# Nanobody variants against a Pseudonocardia ACT domain protein

The target was an ACT domain-containing protein from Pseudonocardia.

Target sequence, possibly a single domain: MTAALLPAPTAPDVPEMPDHMSVTVAVTGGLDGVQRVVTLLRGRGYPVRGLTADLADDDTGALGVRLPLTAEEAELLVARLHRLPAVLHATVG

Starting nanobody, numbered sequentially: QVQLQESGGGLVQAGGSLRLSCAASGSNFSLLALGWYRQAPGKEREFVAAIKPDGITAYRDSVKGRFTISRDNAKNTVYLQMNSLKPEDTAVYYCAAWFVGNFRMEKYWGQGTQVTVSS

The two are predicted to dock like this:
Amino acid sequence: MTAALLPAPTAPDVPEMPDHMSVTVAVTGGLDGVQRVVTLLRGRGYPVRGLTADLADDDTGALGVRLPLTAEEAELLVARLHRLPAVLHATVG
Amino acid sequence: QVQLQESGGGLVQAGGSLRLSCAASGSNFSLLALGWYRQAPGKEREFVAAIKPDGITAYRDSVKGRFTISRDNAKNTVYLQMNSLKPEDTAVYYCAAWFVGNFRMEKYWGQGTQVTVSS
């Protein structure tokens, strides 16, 4: 241990602030389901930074949404998504 | 990794009731979304009802008010209470479960249970 114990950073770097949270969504209805999720995201002004979709068939697909939210904000988004009939499941991560 | 087994199907007269059960084995039941689909001969499989991990439910319009989905996390079981049954409800009923994460979805199906509603 050397002079590094005395310099100004008495607090280490804070835990990483919300850079980007990931939310995964199972949707039905193919692109119609995707559109309903995108409409919610846009209508509530979510700052989406990444959006991916895998619509292996028309029955159920997986959407990934990446955006800078706190953990609490991400859980609110999940709750909102769960209210959409086209959304079967959503989770942070 | 999730296995689903339906029970409770059978033959019932119109206006009658049935309760379907779906036992899930495997871990993480409380994290699953669970639901029921049905398929009549010669028709596409159709959504009936779902219950999400937070307890929010959804129903096909034609079954609202007649069918109730519920879950018992202690018994790892999802139920579909079907009242006021109509011949149009005749179908094989499938239990389904979804788990999502890391931009992927895992979907699990049961083997199905026959519901036949005679008039």
């Amino acid at each position: 241990m050397t002079a590094a114990l005395l310099p100004a950073p008495t607090a280490p770097d804070v835990p990483e602030m919300p850079d980007h949270m990931s939310v995964t969504v199972a949707v039905t209805g193919g692109l119609d389901g995707v559109q309903r999720v995108v409409t919610l995201l846009r209508g509530r002004g979510y700052p989406v930074r990444g959006l991916t979709a895998d619509l292996a068939d028309d029955d159920t697909g997986a959407l990934g949404v990446r955006l800078p939210l706190t953990a609490e904000e991400a859980e609110l988004l999940v709750a909102r998504l769960h209210r959409l009939p086209a959304v079967l499941h959503a989770t942070v991560g | 990794q999730v296995q689903l087994q339906e029970s409770g199907g059978g033959l019932v007269q119109a206006g009658g009731s049935l309760r379907l059960s779906c036992a899930a084995s495997g871990s993480n039941f409380s994290l699953l979304a669970l639901g029921w689909y049905r398929q009549a001969p010669g028709k596409e499989r159709e959504f009936v009802a779902a219950i999400k991990p937070d307890g929010i439910t959804a129903y096909r319009d034609s079954v609202k008010g007649r069918f109730t989905i519920s879950r018992d996390n202690a018994k790892n079981t999802v139920y579909l209470q079907m009242n006021s049954l109509k011949p149009e409800d005749t179908a094989v009923y499938y239990c389904a479960a979804w788990f999502v994460g890391n931009f992927r979805m895992e979907k699990y199906w049961g083997q199905g249970t026959q519901v036949t509603v005679s008039s």

All structures and binding effects here are model predictions, and experiments might show something different.

## CDR3 and the target's strands

The first trial, W98I, looked like a better binder than the starting design in the predictions and became the parent. Both side chains rested against target Leu88, so that contact apparently did not need a large ring. Salt bridges also appeared from binder Arg60 to target Asp59 and from binder Lys107 to target Asp58.

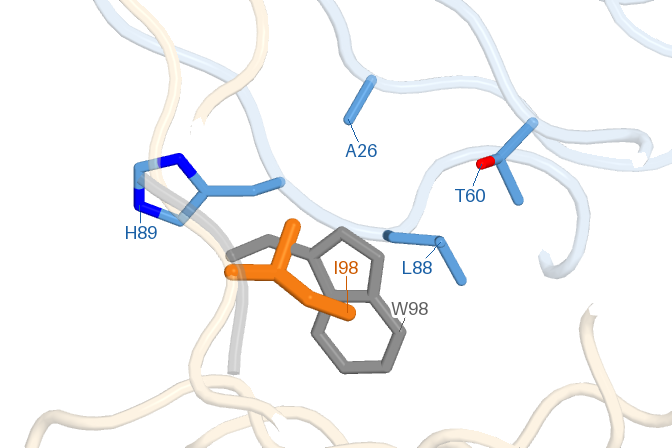
W98I, with the old side chain in gray, the new one in orange, and target residues including Leu88 and His89 in blue. Each close-up shows one of several predicted models, with close polar atoms joined by dashes; some don't hold up in repeat predictions, and the text doesn't count them.

In this binder, V100A boosted predicted binding and was kept. Valine had touched target Thr24, Ala26 and His89 through Thr91. Alanine gave up Ala90 and Thr91 but added Val25 and a hydrogen bond from its backbone to His89. The smaller side chain probably let the loop settle closer to the strands, outweighing the loss of binder Lys107's bridge to target Asp58.

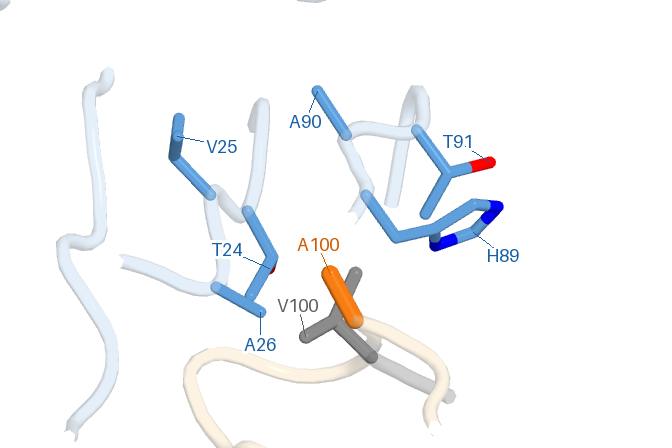
V100A among target Thr24, Val25, Ala26 and His89.

With M105L applied, binding was expected to strengthen, and the change carried forward. Leucine kept methionine's contacts with target Ala26, Thr60 and Gly61 and also reached Ala62, so its branched shape may have fitted better in this parent. Other contacts shifted too, with binder Ile56 now meeting target Arg83.

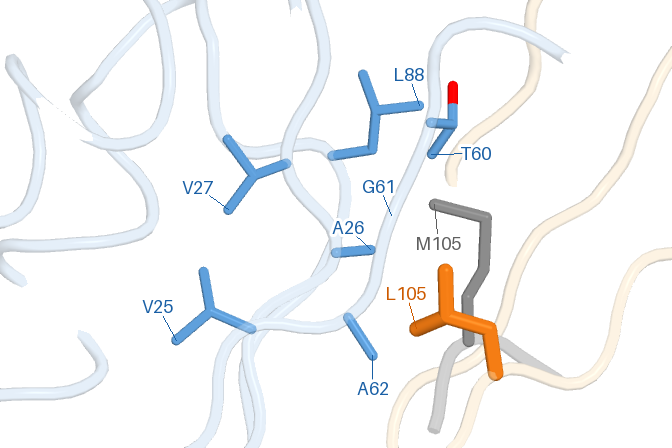
M105L near target Ala26, Thr60, Gly61 and Ala62.

F99V, assessed against the target, gave essentially no change in predicted affinity and was dropped. Either residue only grazed target His89, so the ring probably contributed little.

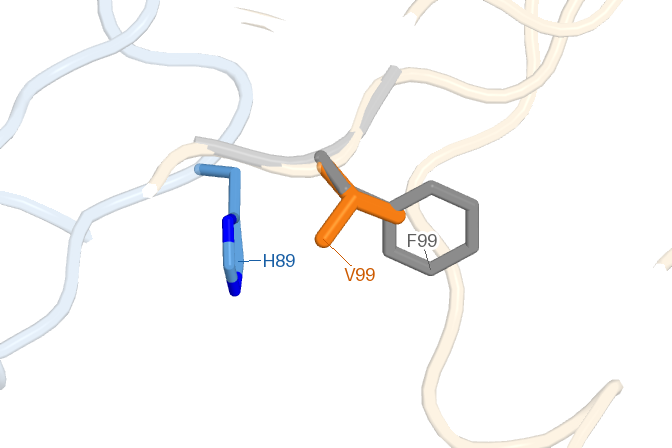
F99V beside target His89.

## CDR1 and CDR2 near target His82 and Leu88

The A33T+D54N variant looked like a better binder than the parent when modelled, and it took over that role. Binder Ala33 had scarcely reached target Leu88, whereas threonine leaned on it and hydrogen bonded to its backbone. Binder Asp54 had no stable contact in the parent, while asparagine, whose amide can donate a hydrogen bond, engaged the backbone of target His82. In the framework, Tyr37 and Phe47 gained contacts with target Asp58, although Phe47 left Asp59. Neither change was tried alone, so the credit could not be divided.

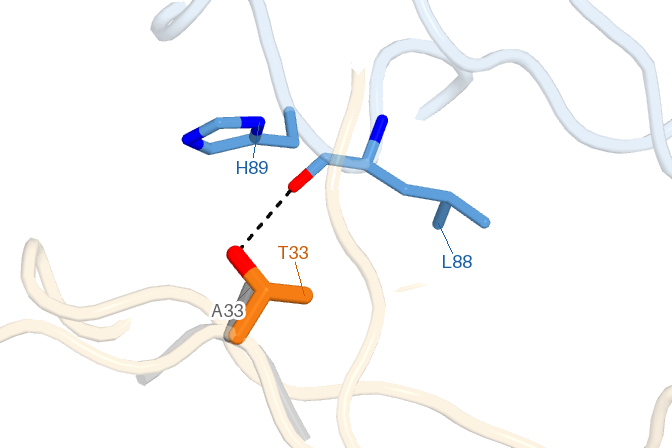
A33T next to target Leu88 and His89.

## The CDR3 loop and its neighbours

A100R sharply reduced predicted binding and was rejected. The variant could not be placed reliably on the target, leaving no new contacts to inspect. Given how closely binder Ala100 sat against the strands, arginine plausibly had no room.

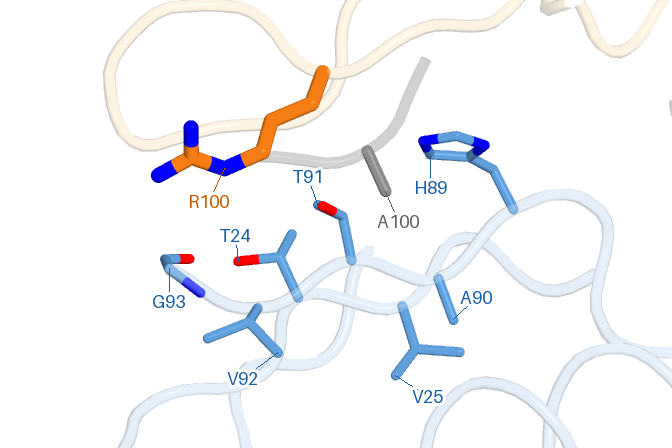
A100R with target Thr24, Val25, His89 and Thr91.

When I56W+L105D was applied, binding was predicted to weaken greatly, so the parent stayed. Binder Trp56 retained isoleucine's contacts with target Arg83 and Pro85 and added Leu84. Binder Asp105 lay against target Ala26, Gly61 and Ala62 but lost Thr60, and the framework lost contacts with target Asp58 and Leu88. Putting a carboxylate against uncharged residues likely cost it favorable hydration, though the bulk of tryptophan could also have hurt.

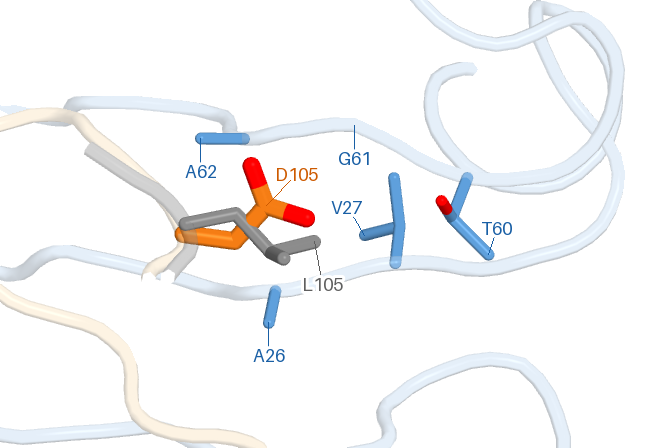
L105D near target Ala26, Thr60, Gly61 and Ala62.

G101L came out with about the same computed affinity and was not kept. Glycine had skimmed target Thr24, Thr91 and Gly93, and leucine made firmer contact with Gly93. The backbone of binder Ala100 also gained a hydrogen bond to target Thr91, but the extra contacts brought no evident benefit.

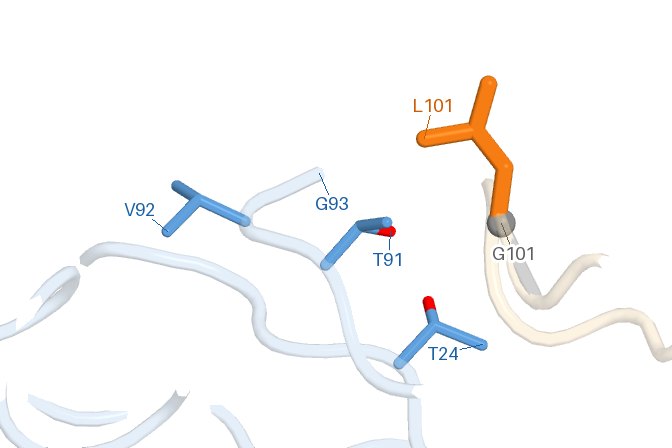
G101L beside target Thr24, Thr91 and Gly93.

In the predictions, L31D+N102L looked neither better nor worse than the parent, which was retained. Binder position 31 had no lasting contact as either residue. Position 102 bonded to target Thr24 and Gly93 through its backbone, which leucine could do as well as asparagine.

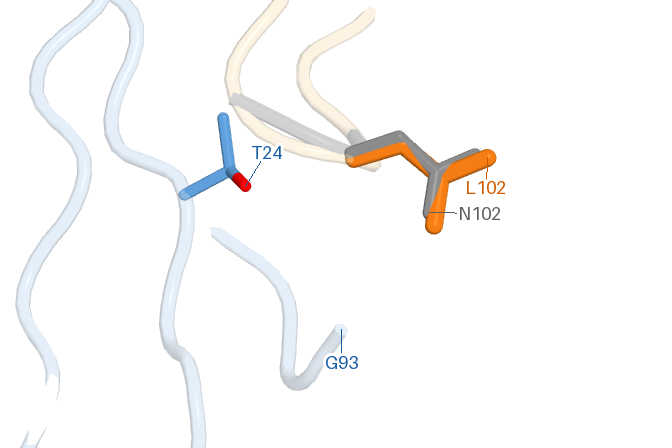
N102L, from the paired change, with target Thr24 and Gly93.

I56H+R104Y cut predicted binding severely and was discarded. Binder His56 stayed on target Arg83 and added a hydrogen bond to its backbone, but lost isoleucine's contact with Pro85. Binder position 104 only brushed target Thr24 and Ala62 before and after. Losing the nonpolar contact with proline was a plausible cause, though the pair did not isolate it.

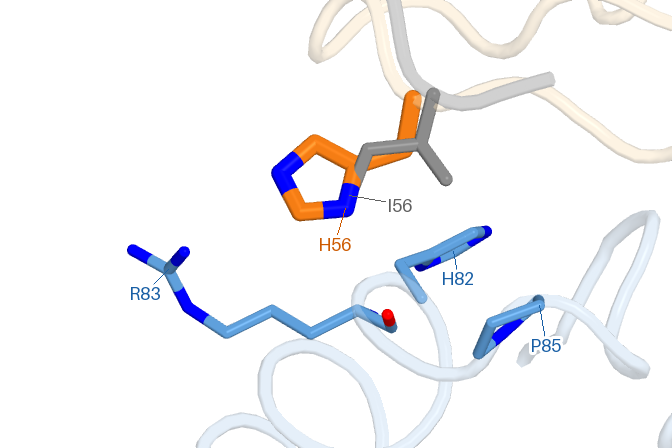
I56H near target His82, Arg83 and Pro85.

With N102L alone, binding was expected to remain about the same, and the change was left out. The backbone bonds to target Thr24 and Gly93 again survived, suggesting that the main chain mattered more than the side chain here.

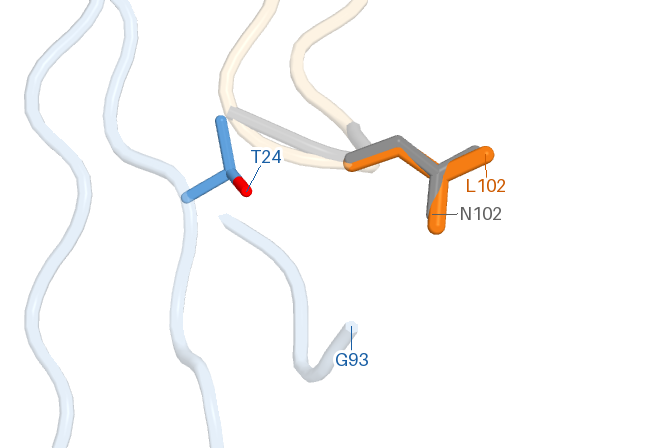
N102L alone, with target Thr24 and Gly93.

## CDR2 and the target's Leu84 to Val87 loop

K52I+I98V showed a large loss in computed affinity and was rejected. Binder Lys52 had hydrogen bonded to the backbone of target His82, Leu84 and Val87, a natural role for an ammonium group among carbonyl oxygens. Isoleucine could only rest against His82 and Leu88. Meanwhile, binder Val98 lost the contact with target Leu88, and framework contacts with target Asp58 and Thr60 disappeared. The missing lysine bonds seemed the likeliest cause, but both changes removed something.

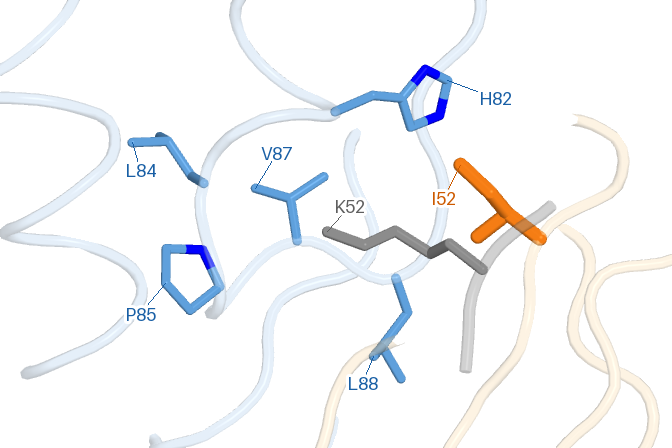
K52I among target His82, Leu84, Val87 and Leu88.

The K52Y+L105S variant looked like a far worse binder when modelled and was set aside. No trustworthy bound arrangement emerged. Presumably tyrosine could not reproduce lysine's bonding and serine covered less surface than leucine, but their effects could not be separated.

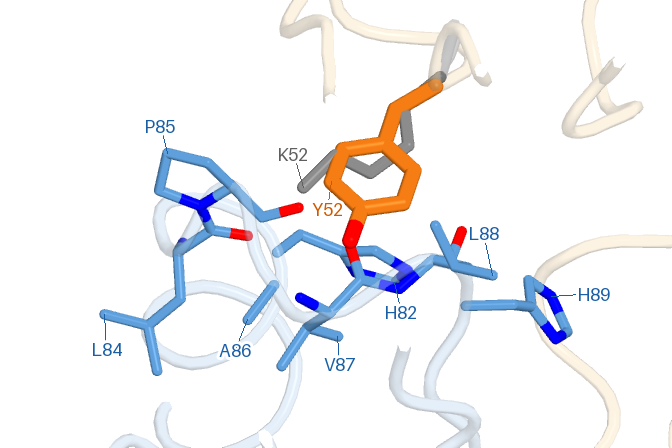
K52Y laid onto the parent's pose, with target His82, Leu84 and Val87.

## Along the CDR3 contact surface

F99Q+R104W reduced predicted binding and was dropped. Binder position 99 still only grazed target His89, while Trp104 added a faint touch on target Asp54 to arginine's on Thr24 and Ala62. These marginal contacts did not explain the loss.

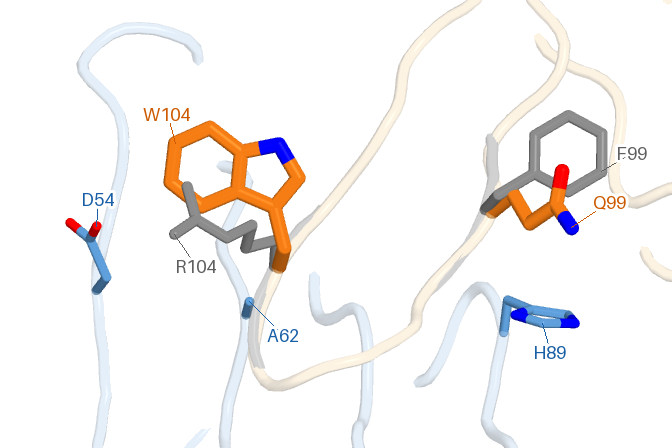
F99Q+R104W with target Asp54, Ala62 and His89.

With A100L+F103E, binding was expected to weaken drastically, and the parent stood. Binder Leu100 reached target Ala90 and Thr91 but lacked alanine's backbone bond to His89. Binder Glu103 lost phenylalanine's contacts with target Ser22 and Gly64 and its backbone bond to Thr24. Binder Asn102 lost its backbone bonds too, as though the loop had been pushed off the strands.

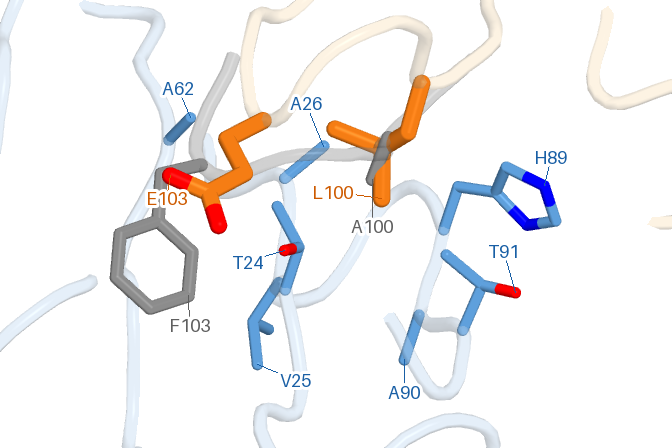
A100L+F103E near target Thr24, Ala26, Ala62 and His89.

F103E by itself gave no real change in predicted affinity and was not adopted. Glutamate left target Ser22 but kept the Gly64 contact and the backbone bond to Thr24. This pointed to A100L, alone or in combination, as the problem in the previous trial.

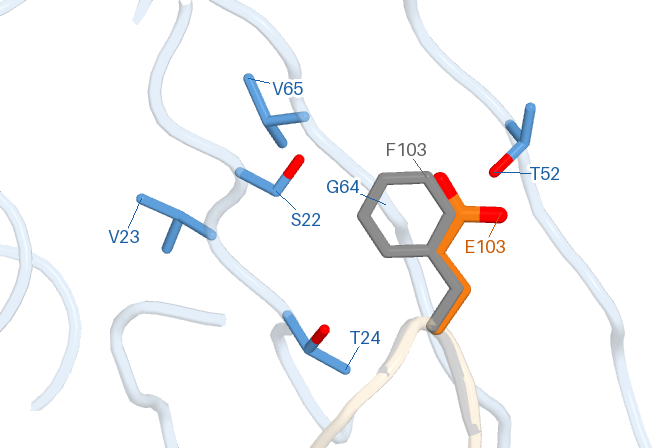
F103E beside target Ser22, Thr24 and Gly64.

The I56W+F103T variant looked much worse than the parent in the predictions and was discarded. Binder Thr103 kept the same contacts as the tolerated glutamate. Binder Trp56 held target Arg83 but lost Pro85, and binder Lys52 no longer rested on target Val87. Every pair that replaced Ile56 fared badly, suggesting a preference for its compact aliphatic shape. Touching Pro85 was no guarantee, since the earlier tryptophan variant had done so.

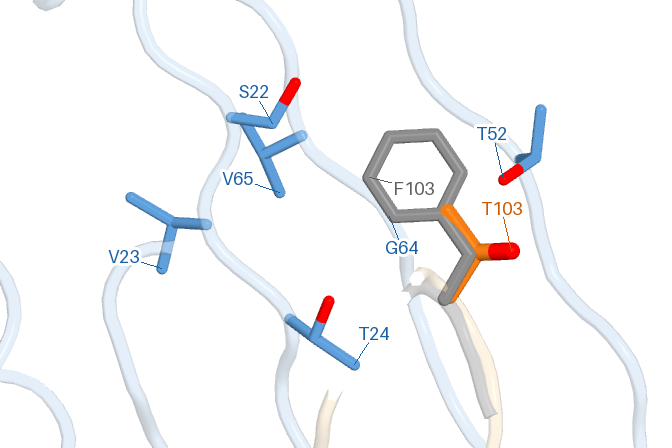
F103T beside target Ser22, Thr24 and Gly64.

I98L+L105M boosted predicted binding and was kept. Binder Leu98 only skimmed target Leu88 and His89, whereas isoleucine had sat against Leu88. Binder Met105 met target Ala26, Thr60 and Gly61 just as leucine had, so the contacts did not explain the gain. Because leucine had earlier beaten methionine at 105, either I98L drove the improvement or the preference depended on the surrounding residues.

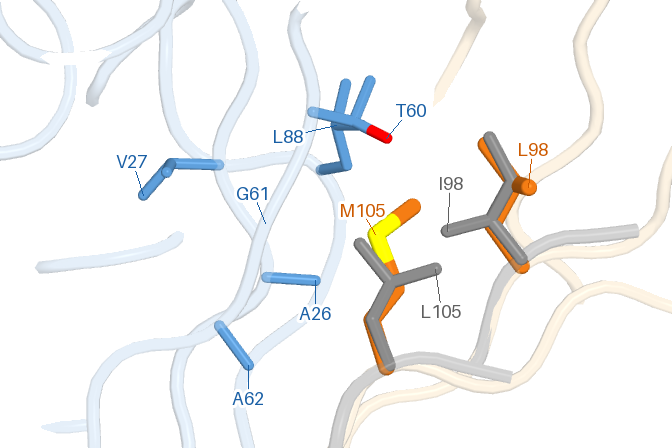
I98L+L105M with target Ala26, Thr60, Gly61 and Leu88.

## The whole interface

The best design carried A33T+D54N+W98L+V100A, with Met105 restored. It was predicted to bind far better than the start, with a confidently modelled interface.

Final sequence: QVQLQESGGGLVQAGGSLRLSCAASGSNFSLLTLGWYRQAPGKEREFVAAIKPNGITAYRDSVKGRFTISRDNAKNTVYLQMNSLKPEDTAVYYCAALFAGNFRMEKYWGQGTQVTVSS

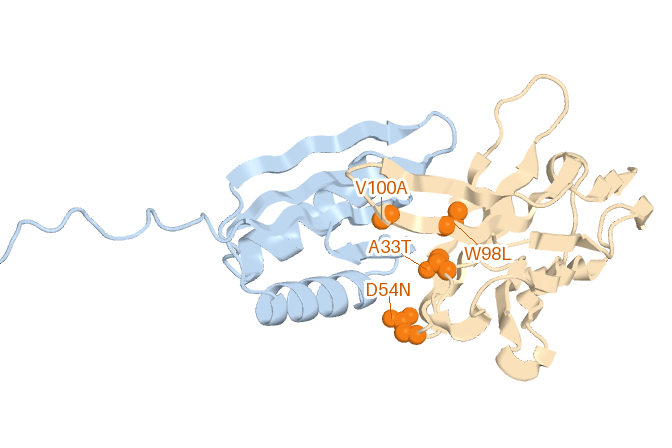
The final complex, with the target in pale blue, the binder in pale orange and side chains differing from the start as orange spheres.

The predictions favored a CDR3 whose backbone could bond to target Thr24, His89 and Gly93. That went with a small residue at binder position 100, where alanine beat valine, and variants carrying leucine or arginine did far worse. Leucine or isoleucine suited 98, and leucine or methionine suited 105. Positions 101 to 103 tolerated the single changes tried.

In CDR1 and CDR2, the favored designs hydrogen bonded to the target's backbone through Lys52 and the Thr33 and Asn54 pair, with Ile56 against target Arg83 and Pro85. Framework Tyr37, Phe47 and Arg60, together with CDR3 Lys107, supplied aromatic packing and positive charge for target Asp58 through Thr60.

The clearest thing to avoid was bulk at binder position 100. On the evidence of paired changes only, the predictions also disfavored replacing Lys52, putting an aromatic ring at 56, and putting a short polar or charged side chain at 105.